The target was an Hpt domain-containing protein: MIDWNRVKILRTELGAENFADVVGLFLDEMETELPKLPHADTQSELVDLLHFLKGGALNLGFAEFSELCRDGETKATGHGPQDVNIRQIVASYHQSRACFVDGLDKIDTD

The starting binder was a nanobody, numbered sequentially along its chain: QVQLVESGGGLVQVGGSLRLSCVVSGSDLDGLPWGWYRQAPGKRREMVADILPRDRKIYAGSVKGRFTISRDNAKKTSYLQMNNVKPEDTGVYYCRLSYYSDYWGQGTQVTVSS

Predicted complex (target, then binder):
Amino acid sequence: MIDWNRVKILRTELGAENFADVVGLFLDEMETELPKLPHADTQSELVDLLHFLKGGALNLGFAEFSELCRDGETKATGHGPQDVNIRQIVASYHQSRACFVDGLDKIDTD
Amino acid sequence: QVQLVESGGGLVQVGGSLRLSCVVSGSDLDGLPWGWYRQAPGKRREMVADILPRDRKIYAGSVKGRFTISRDNAKKTSYLQMNNVKPEDTGVYYCRLSYYSDYWGQGTQVTVSS
């Protein structure tokens, strides 16, 4: 679900204060865009949203959510938006976020 | 294949200025964190400045107000403008692209002398 090895390395490289800022920025950006998925009116809009979410997810180590975004992007491009399981993608984000937040306390003990 | 090449390092006097450049080839730059890190002798590598998606910039507290990060997408180049340098700024400066793919340059030495 979360690539904790990459998360730990990133926190060490950025330092605790900068890591918190980076996490906040990426979560805020993803949470601004995620609610738009159910309301995407065109194939192009859906593809762009999924591409954006995939990128943010990869940088924070949301491995499972990023795969669902990638798969959705591929389906929307190839077969159209009706084949994309938006509900599954949204649910995966919330599960990944909860897991990530719960796990952050553990990496703060260096 | 992705390559990052740093340049612009050298000797600079305390209070002086220096500009570092990083040229990237072989990658789409959109949406990727792109920044500068440094390593002083005997210390861990630390973040100096990063450009995040949508041109959001973060700085280490020790350089805030003195260093400026920027990018030129047409030239695929990132810049670190170092002003009012201090002895603590001495170290090897590395360019980095993406937290996920984790591409690094070979580094360029900056030495601050009094």

All structures and all gains or losses in binding were predicted by computation, and none was checked by measurement.

The first mutant put glutamate in place of Arg56 in the binder's CDR2 loop and tyrosine in place of Ser98 in CDR3. It was predicted to engage the target less strongly than the starting design, which remained the reference, the design to beat. Arg56 had rested against target Leu25 and formed a salt bridge with Glu29, while Ser98 had only grazed target Asn59. The mutant could not be placed reliably on the target, so repulsion from Glu29 and crowding by the tyrosine were only possible explanations.

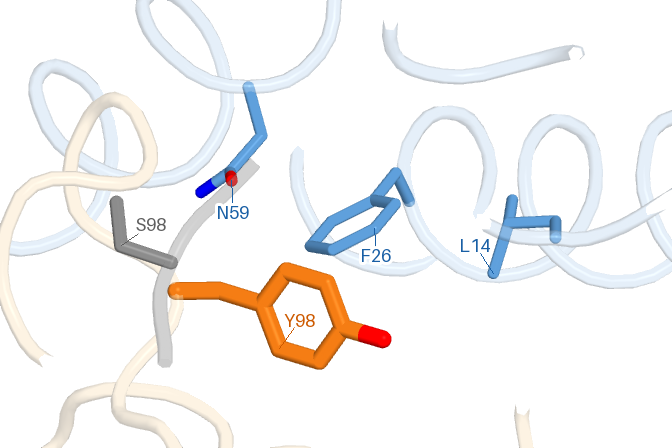
Tyrosine in place of Ser98 near target Leu14, Phe26 and Asn59, with the old side chain gray, the new one orange and target residues blue. These views use one predicted model apiece and draw its polar contacts as dashes; the text counts only contacts that most of the models share.

With lysine in place of Arg54 in CDR2, the binder roughly matched the reference in predicted binding. The arginine had formed a salt bridge with target Glu33. Lysine kept that pairing and also lay against target Glu29, bridging to it too. Either positive side chain apparently suited this acidic patch, and the replacement was not kept.

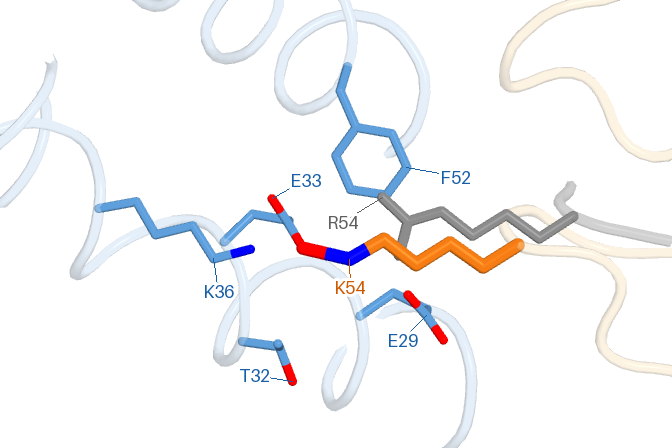
Lysine in place of Arg54, near target Glu29, Glu33 and Phe52.

When isoleucine in place of Pro33 in CDR1 was combined with asparagine in place of Arg96 in CDR3, the binder was expected to fall far short of the reference. Pro33 had nestled against target Phe26 and Asn59. Arg96 had formed a salt bridge with target Glu13, though close to the like charge of Arg6. No dependable complex emerged, and losing either the compact proline or the charge pair could have been responsible.

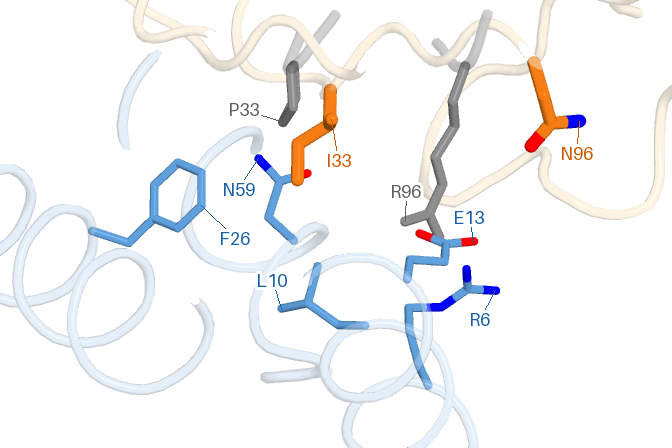
Isoleucine in place of Pro33 and asparagine in place of Arg96, near target Arg6, Glu13, Phe26 and Asn59.

After valine went in place of Asp50 in CDR2, predicted affinity improved. Both side chains merely brushed target Leu14, although removing a charge beside that nonpolar residue may have helped. Elsewhere, binder Asp30 gained a backbone hydrogen bond with target His51, binder Leu52 reached target Glu29, and binder Pro53 shifted from target Phe26 to Phe52, while binder Tyr99 lost target Val22. This mutant became the reference.

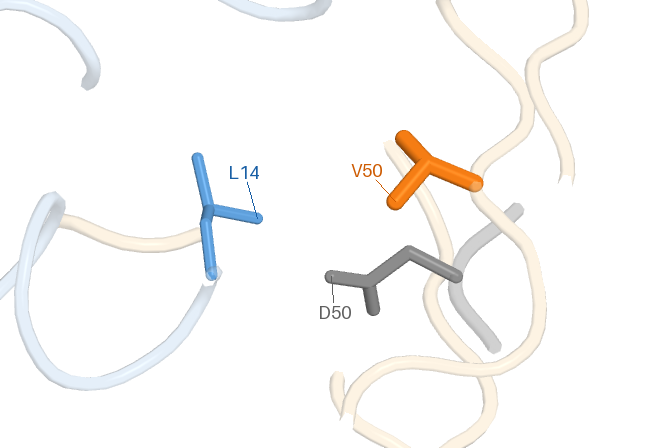
Valine in place of Asp50, beside target Leu14.

The mutant with lysine in place of Arg54, now alongside Val50, was predicted to engage the target less strongly than the reference did. Both side chains lay against target Glu29, Glu33 and Phe52, with a backbone hydrogen bond to Glu29, but only arginine made the salt bridge to Glu33. Binder Arg56 also lost its packing against Glu29. Those losses may explain why a previously neutral replacement was costly here, and it was dropped.

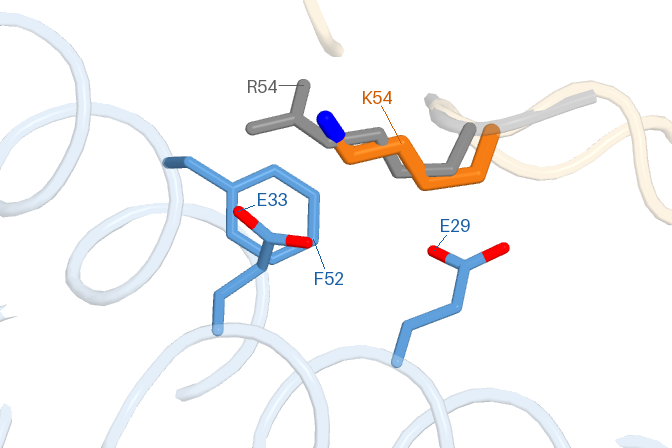
Lysine in place of Arg54, with target Glu29, Glu33 and Phe52.

With lysine in place of Pro33 in CDR1 and leucine in place of Ser101 in CDR3, the binder was computed to underperform the reference by a wide margin. Pro33 had sat against target Phe26 and Asn59, whereas Ser101 had scarcely reached target Arg6. A long, charged side chain plausibly fitted poorly beside the phenylalanine, but the mutant's position was uncertain and the leucine could have contributed.

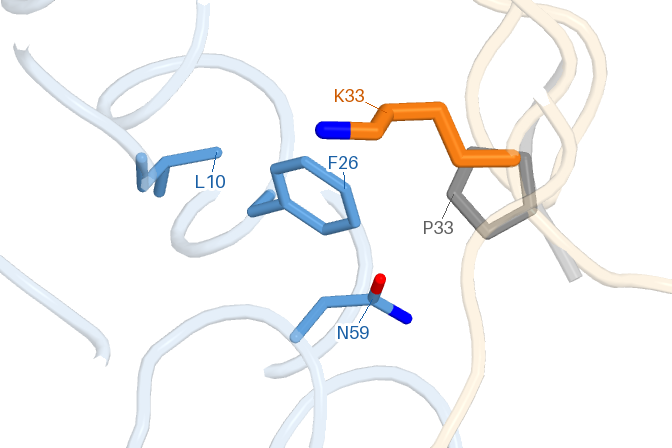
Lysine in place of Pro33, overlaid on the reference's pose near target Leu10, Phe26 and Asn59.

With serine in place of Arg56 and valine in place of Ile58, both in CDR2, the binder was expected to outbind the reference. Serine preserved the packing against target Leu25 and Glu29 and added side-chain and backbone hydrogen bonding to Glu29. Valine kept isoleucine's contacts with target Asp21 and Leu25 and also met Val22. Smaller side chains may have let the loop settle closer to this helix, though neither was tested alone. Both were carried into the new reference.

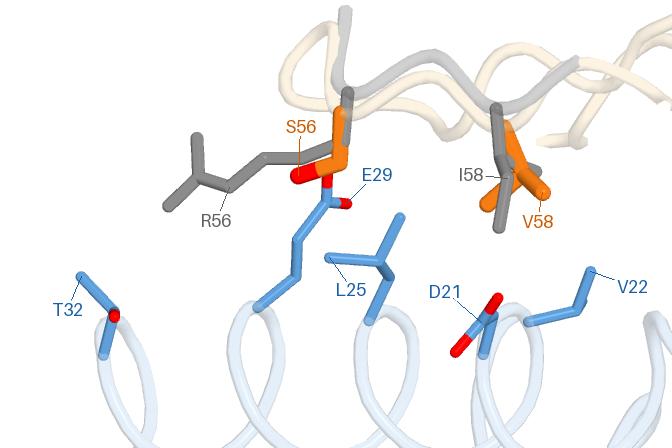
Serine in place of Arg56 and valine in place of Ile58, near target Asp21, Val22, Leu25 and Glu29.

After aspartate returned in place of Val50, together with lysine in place of Arg54, predicted affinity improved. Asp50 only skimmed target Leu14 and Val22, and Lys54 retained arginine's packing and backbone hydrogen bond without the salt bridge to target Glu33. Elsewhere, binder Asp28 took over from Asp30 in hydrogen bonding to target His51. Binder Tyr37 and Pro53 regained target Leu14 and Phe26, respectively, while binder Val58 lost target Leu25.

Earlier comparisons had favored neither replacement, and the contacts at the replaced positions did not explain the gain. Their effects seemed to depend on the rest of CDR2. This mutant became the reference.

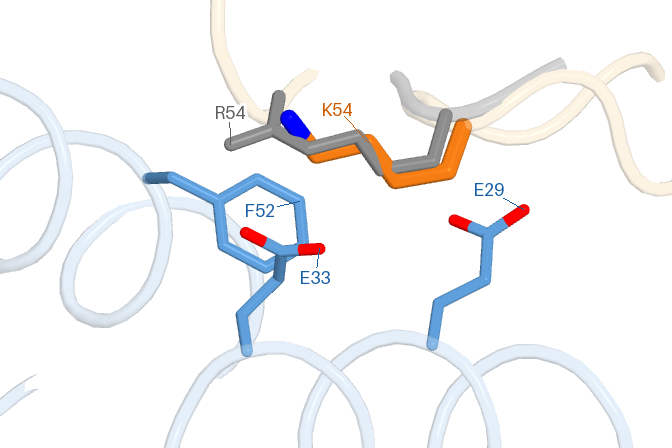
Lysine in place of Arg54, beside target Glu29, Glu33 and Phe52.

The mutant with valine in place of Leu52 and asparagine in place of Ser56, both in CDR2, was predicted to engage the target far less strongly than the reference did. Valine still met target Leu25 and Phe26 and added Val22. Asparagine kept a hydrogen bond to target Glu29 but lost serine's packing and backbone bond there. Binder Lys54 also lost its backbone bond to Glu29, and binder Asp28 let go of target His51. A looser fit around Glu29 was a plausible cause.

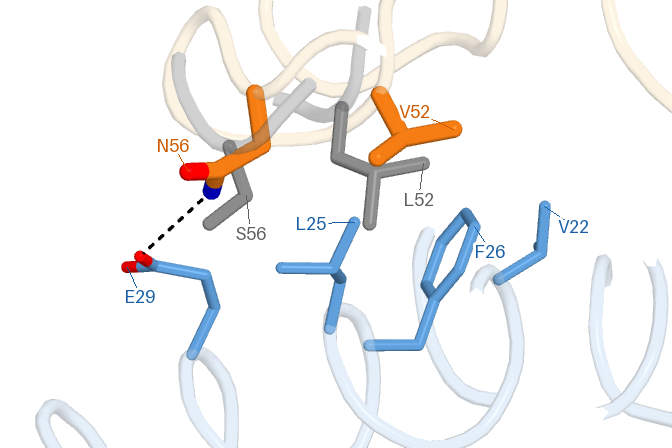
Valine in place of Leu52 and asparagine in place of Ser56, near target Val22, Leu25, Phe26 and Glu29.

With methionine in place of Lys54 and phenylalanine in place of Lys57, the binder greatly underperformed the reference in the predictions. Lys54 had lain against target Glu29, Glu33 and Phe52, while Lys57 had hardly touched target Leu25. Stripping positive charge from CDR2 may have weakened its attraction to this acidic surface, but there was no trustworthy complex to inspect.

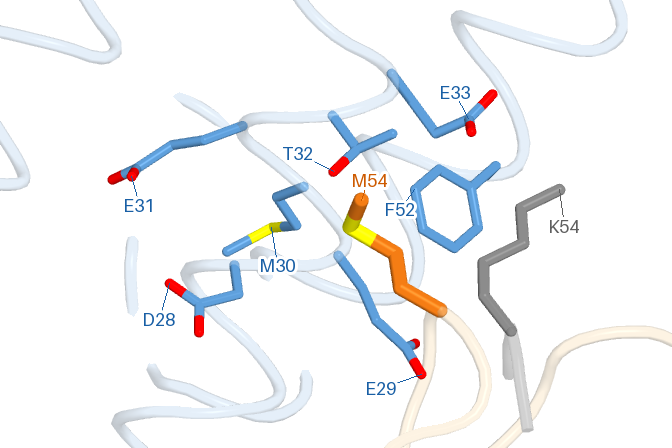
Methionine in place of Lys54, overlaid on the reference's pose near target Glu29, Glu33 and Phe52.

When it carried asparagine in place of Asp28 in CDR1 and isoleucine in place of Arg96 in CDR3, the binder was expected to trail the reference badly. Asp28 had hydrogen bonded to target His51, and Arg96 had paired with target Glu13. Asparagine could in principle still form a hydrogen bond, whereas isoleucine could form no salt bridge. The binding arrangement was unresolved, however, and the two effects could not be separated.

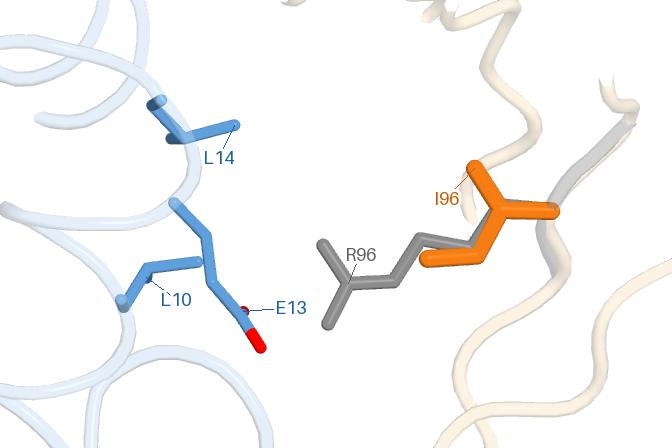
Isoleucine in place of Arg96, overlaid on the reference's pose near target Leu10, Glu13 and Leu14.

After isoleucine went in place of Asp28 in CDR1 and leucine in place of Val58 in CDR2, predicted affinity was sharply reduced. Isoleucine lost the hydrogen bond to target His51 and found no lasting contact, although neighboring binder Leu29 came to rest on that histidine. Leu58 kept target Asp21 but lost Val22. Either the missing polar group or leucine's different branching could have mattered.

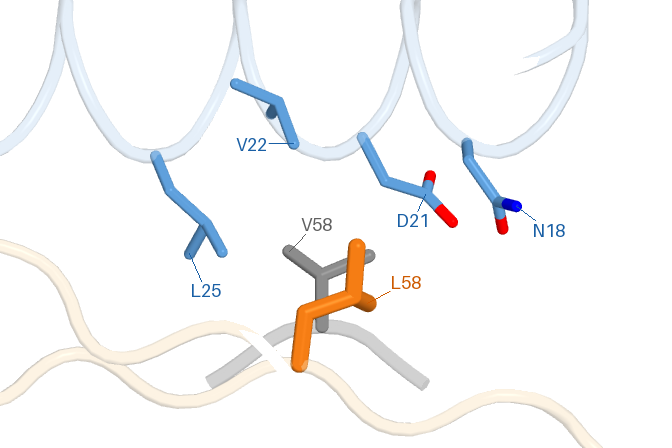
Leucine in place of Val58, near target Asn18, Asp21, Val22 and Leu25.

The mutant with lysine in place of Gly31 in CDR1 and asparagine in place of Arg96 in CDR3 was predicted to engage the target much less strongly than the reference did. Gly31 had lightly touched target Phe26, Phe52, Gly55, Gly56 and Asn59, which suggested little room for a long side chain. Asparagine also lacked the charge that had paired Arg96 with target Glu13. Both explanations stayed tentative because the mutant had no well-defined placement.

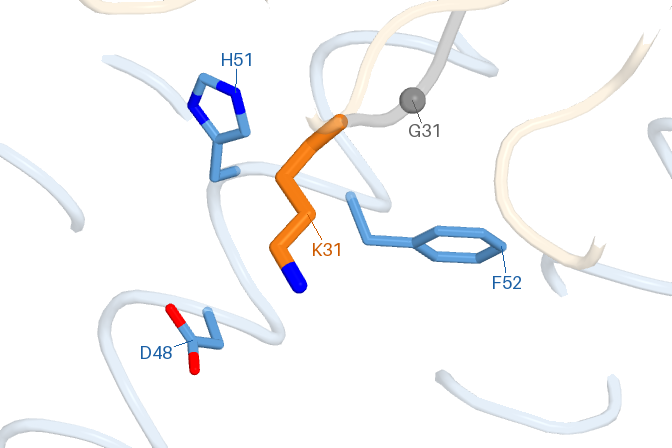
Lysine in place of Gly31, near target Asp48, His51 and Phe52.

With threonine in place of Lys57 in CDR2 and aspartate in place of Tyr100 in CDR3, the binder was computed to underperform the reference. Position 57 stayed at the fringe of target Leu25. Tyr100 had covered target Arg6, Leu58 and Asn59, with a backbone hydrogen bond to Asn59, whereas aspartate made only glancing contact with them. The contacts pointed toward the missing ring, though the threonine's effect was not isolated.

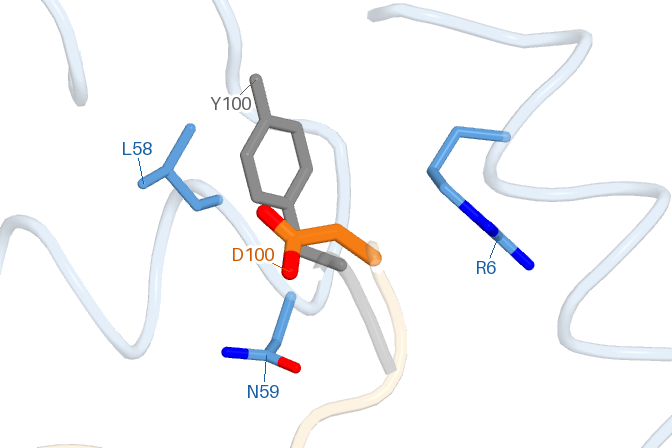
Aspartate in place of Tyr100, near target Arg6, Leu58 and Asn59.

Given only valine in place of Tyr99 in CDR3, the binder was expected to fall far below the reference. Tyrosine had packed among target Leu10, Val22, Phe26 and Asn59, with backbone hydrogen bonds to Arg6 and Asn59. Valine merely leaned on Arg6. Binder Asp28, Tyr37 and Pro53 also lost their respective contacts with target His51, Leu14 and Phe26. This single replacement suggested that the large aromatic side chain anchored the wider interface.

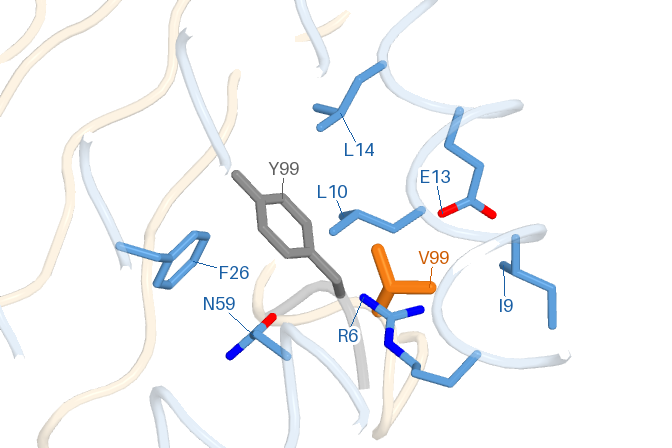
Valine in place of Tyr99, near target Arg6, Leu10, Phe26 and Asn59.

After glycine went in place of Lys54 in CDR2 and phenylalanine in place of Ser98 in CDR3, predicted affinity dropped steeply. Glycine had no side chain to reproduce lysine's packing against target Glu29, Glu33 and Phe52. Phenylalanine put a bulky ring where serine had hydrogen bonded to target Asn59. Either could have been disruptive, and the modelling gave no convincing complex.

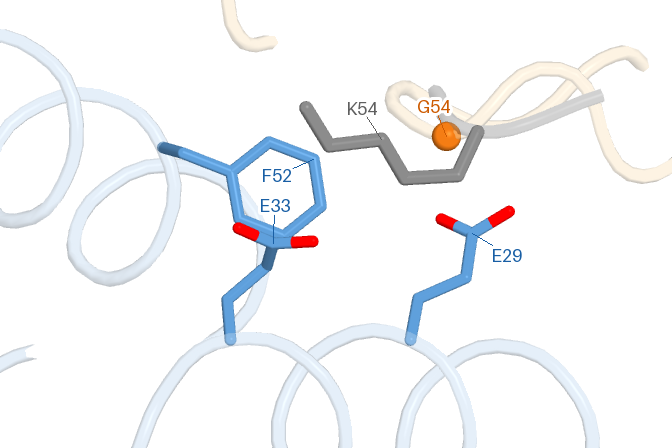
Glycine in place of Lys54, near target Glu29, Glu33 and Phe52.

The mutant with phenylalanine in place of Leu52 in CDR2 and arginine in place of Tyr100 in CDR3 was predicted to engage the target far less strongly than the reference did. The new ring extended beyond target Leu25 and Phe26 to Val22 and Glu29. Arginine preserved tyrosine's contacts but brought a positive charge close to target Arg6. Binder Pro33, Tyr37 and Pro53 lost their packing against target Asn59, Leu14 and Phe26, respectively. Repulsion, a shift forced by the larger ring, or both may have outweighed the added contact.

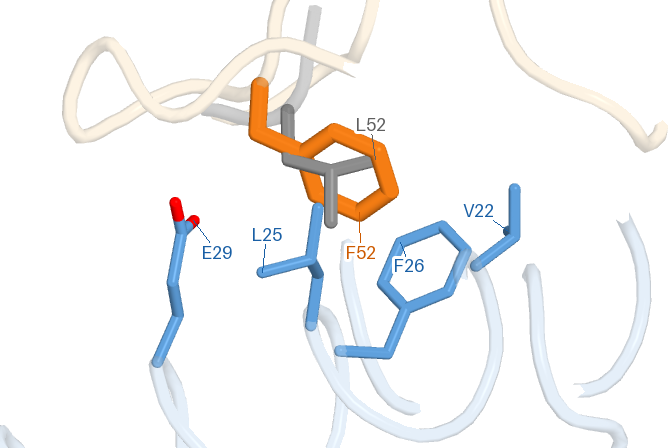
Phenylalanine in place of Leu52, near target Val22, Leu25, Phe26 and Glu29.

The best design overall was the eighth mutant, with lysine in place of Arg54, serine in place of Arg56 and valine in place of Ile58, and with Asp50 restored. It was predicted to bind far better than the starting nanobody, and its interface was modelled with confidence.

Its sequence was: QVQLVESGGGLVQVGGSLRLSCVVSGSDLDGLPWGWYRQAPGKRREMVADILPKDSKVYAGSVKGRFTISRDNAKKTSYLQMNNVKPEDTGVYYCRLSYYSDYWGQGTQVTVSS

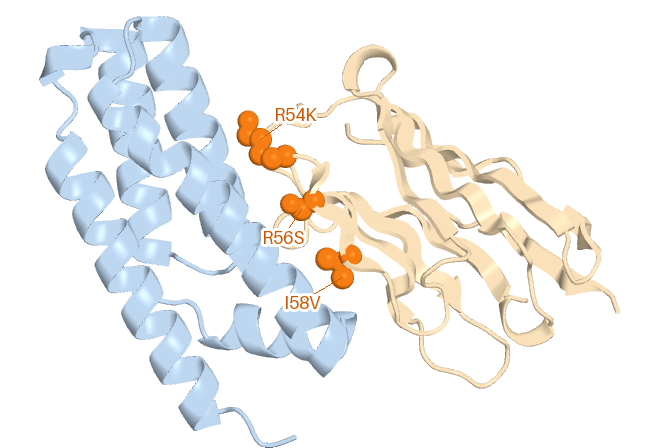
The whole final complex, with the target pale blue, the binder pale orange and the side chains that differ from the start as orange spheres.

The predictions favored a binder with a large aromatic residue at position 99, reaching target Leu10, Val22 and Phe26, which was the clearest lesson from a single replacement. Around it in CDR3, they favored Tyr100 over target Arg6 and Leu58, a small hydrogen-bonding Ser98 beside target Asn59, and a positive Arg96 opposite target Glu13. In CDR2, the preferred combination was a small polar Ser56 bonding to target Glu29, compact Val58 by target Val22, and Leu52 against target Leu25 and Phe26. Position 54 did best with a long, positive side chain, though the choice between lysine and arginine depended on its neighbors, as did the choice at position 50. In CDR1, the predictions favored keeping Gly31 and Pro33 compact and Asp28 available to target His51.

The changes to avoid were shrinking Tyr99 or Tyr100, removing the positive charge at 54 or 96, adding bulk at 31, 33 or 98, and setting like charges beside target Arg6 or Glu29. Most of these preferences came from paired replacements, so they were less certain for any one position than for the combinations tried.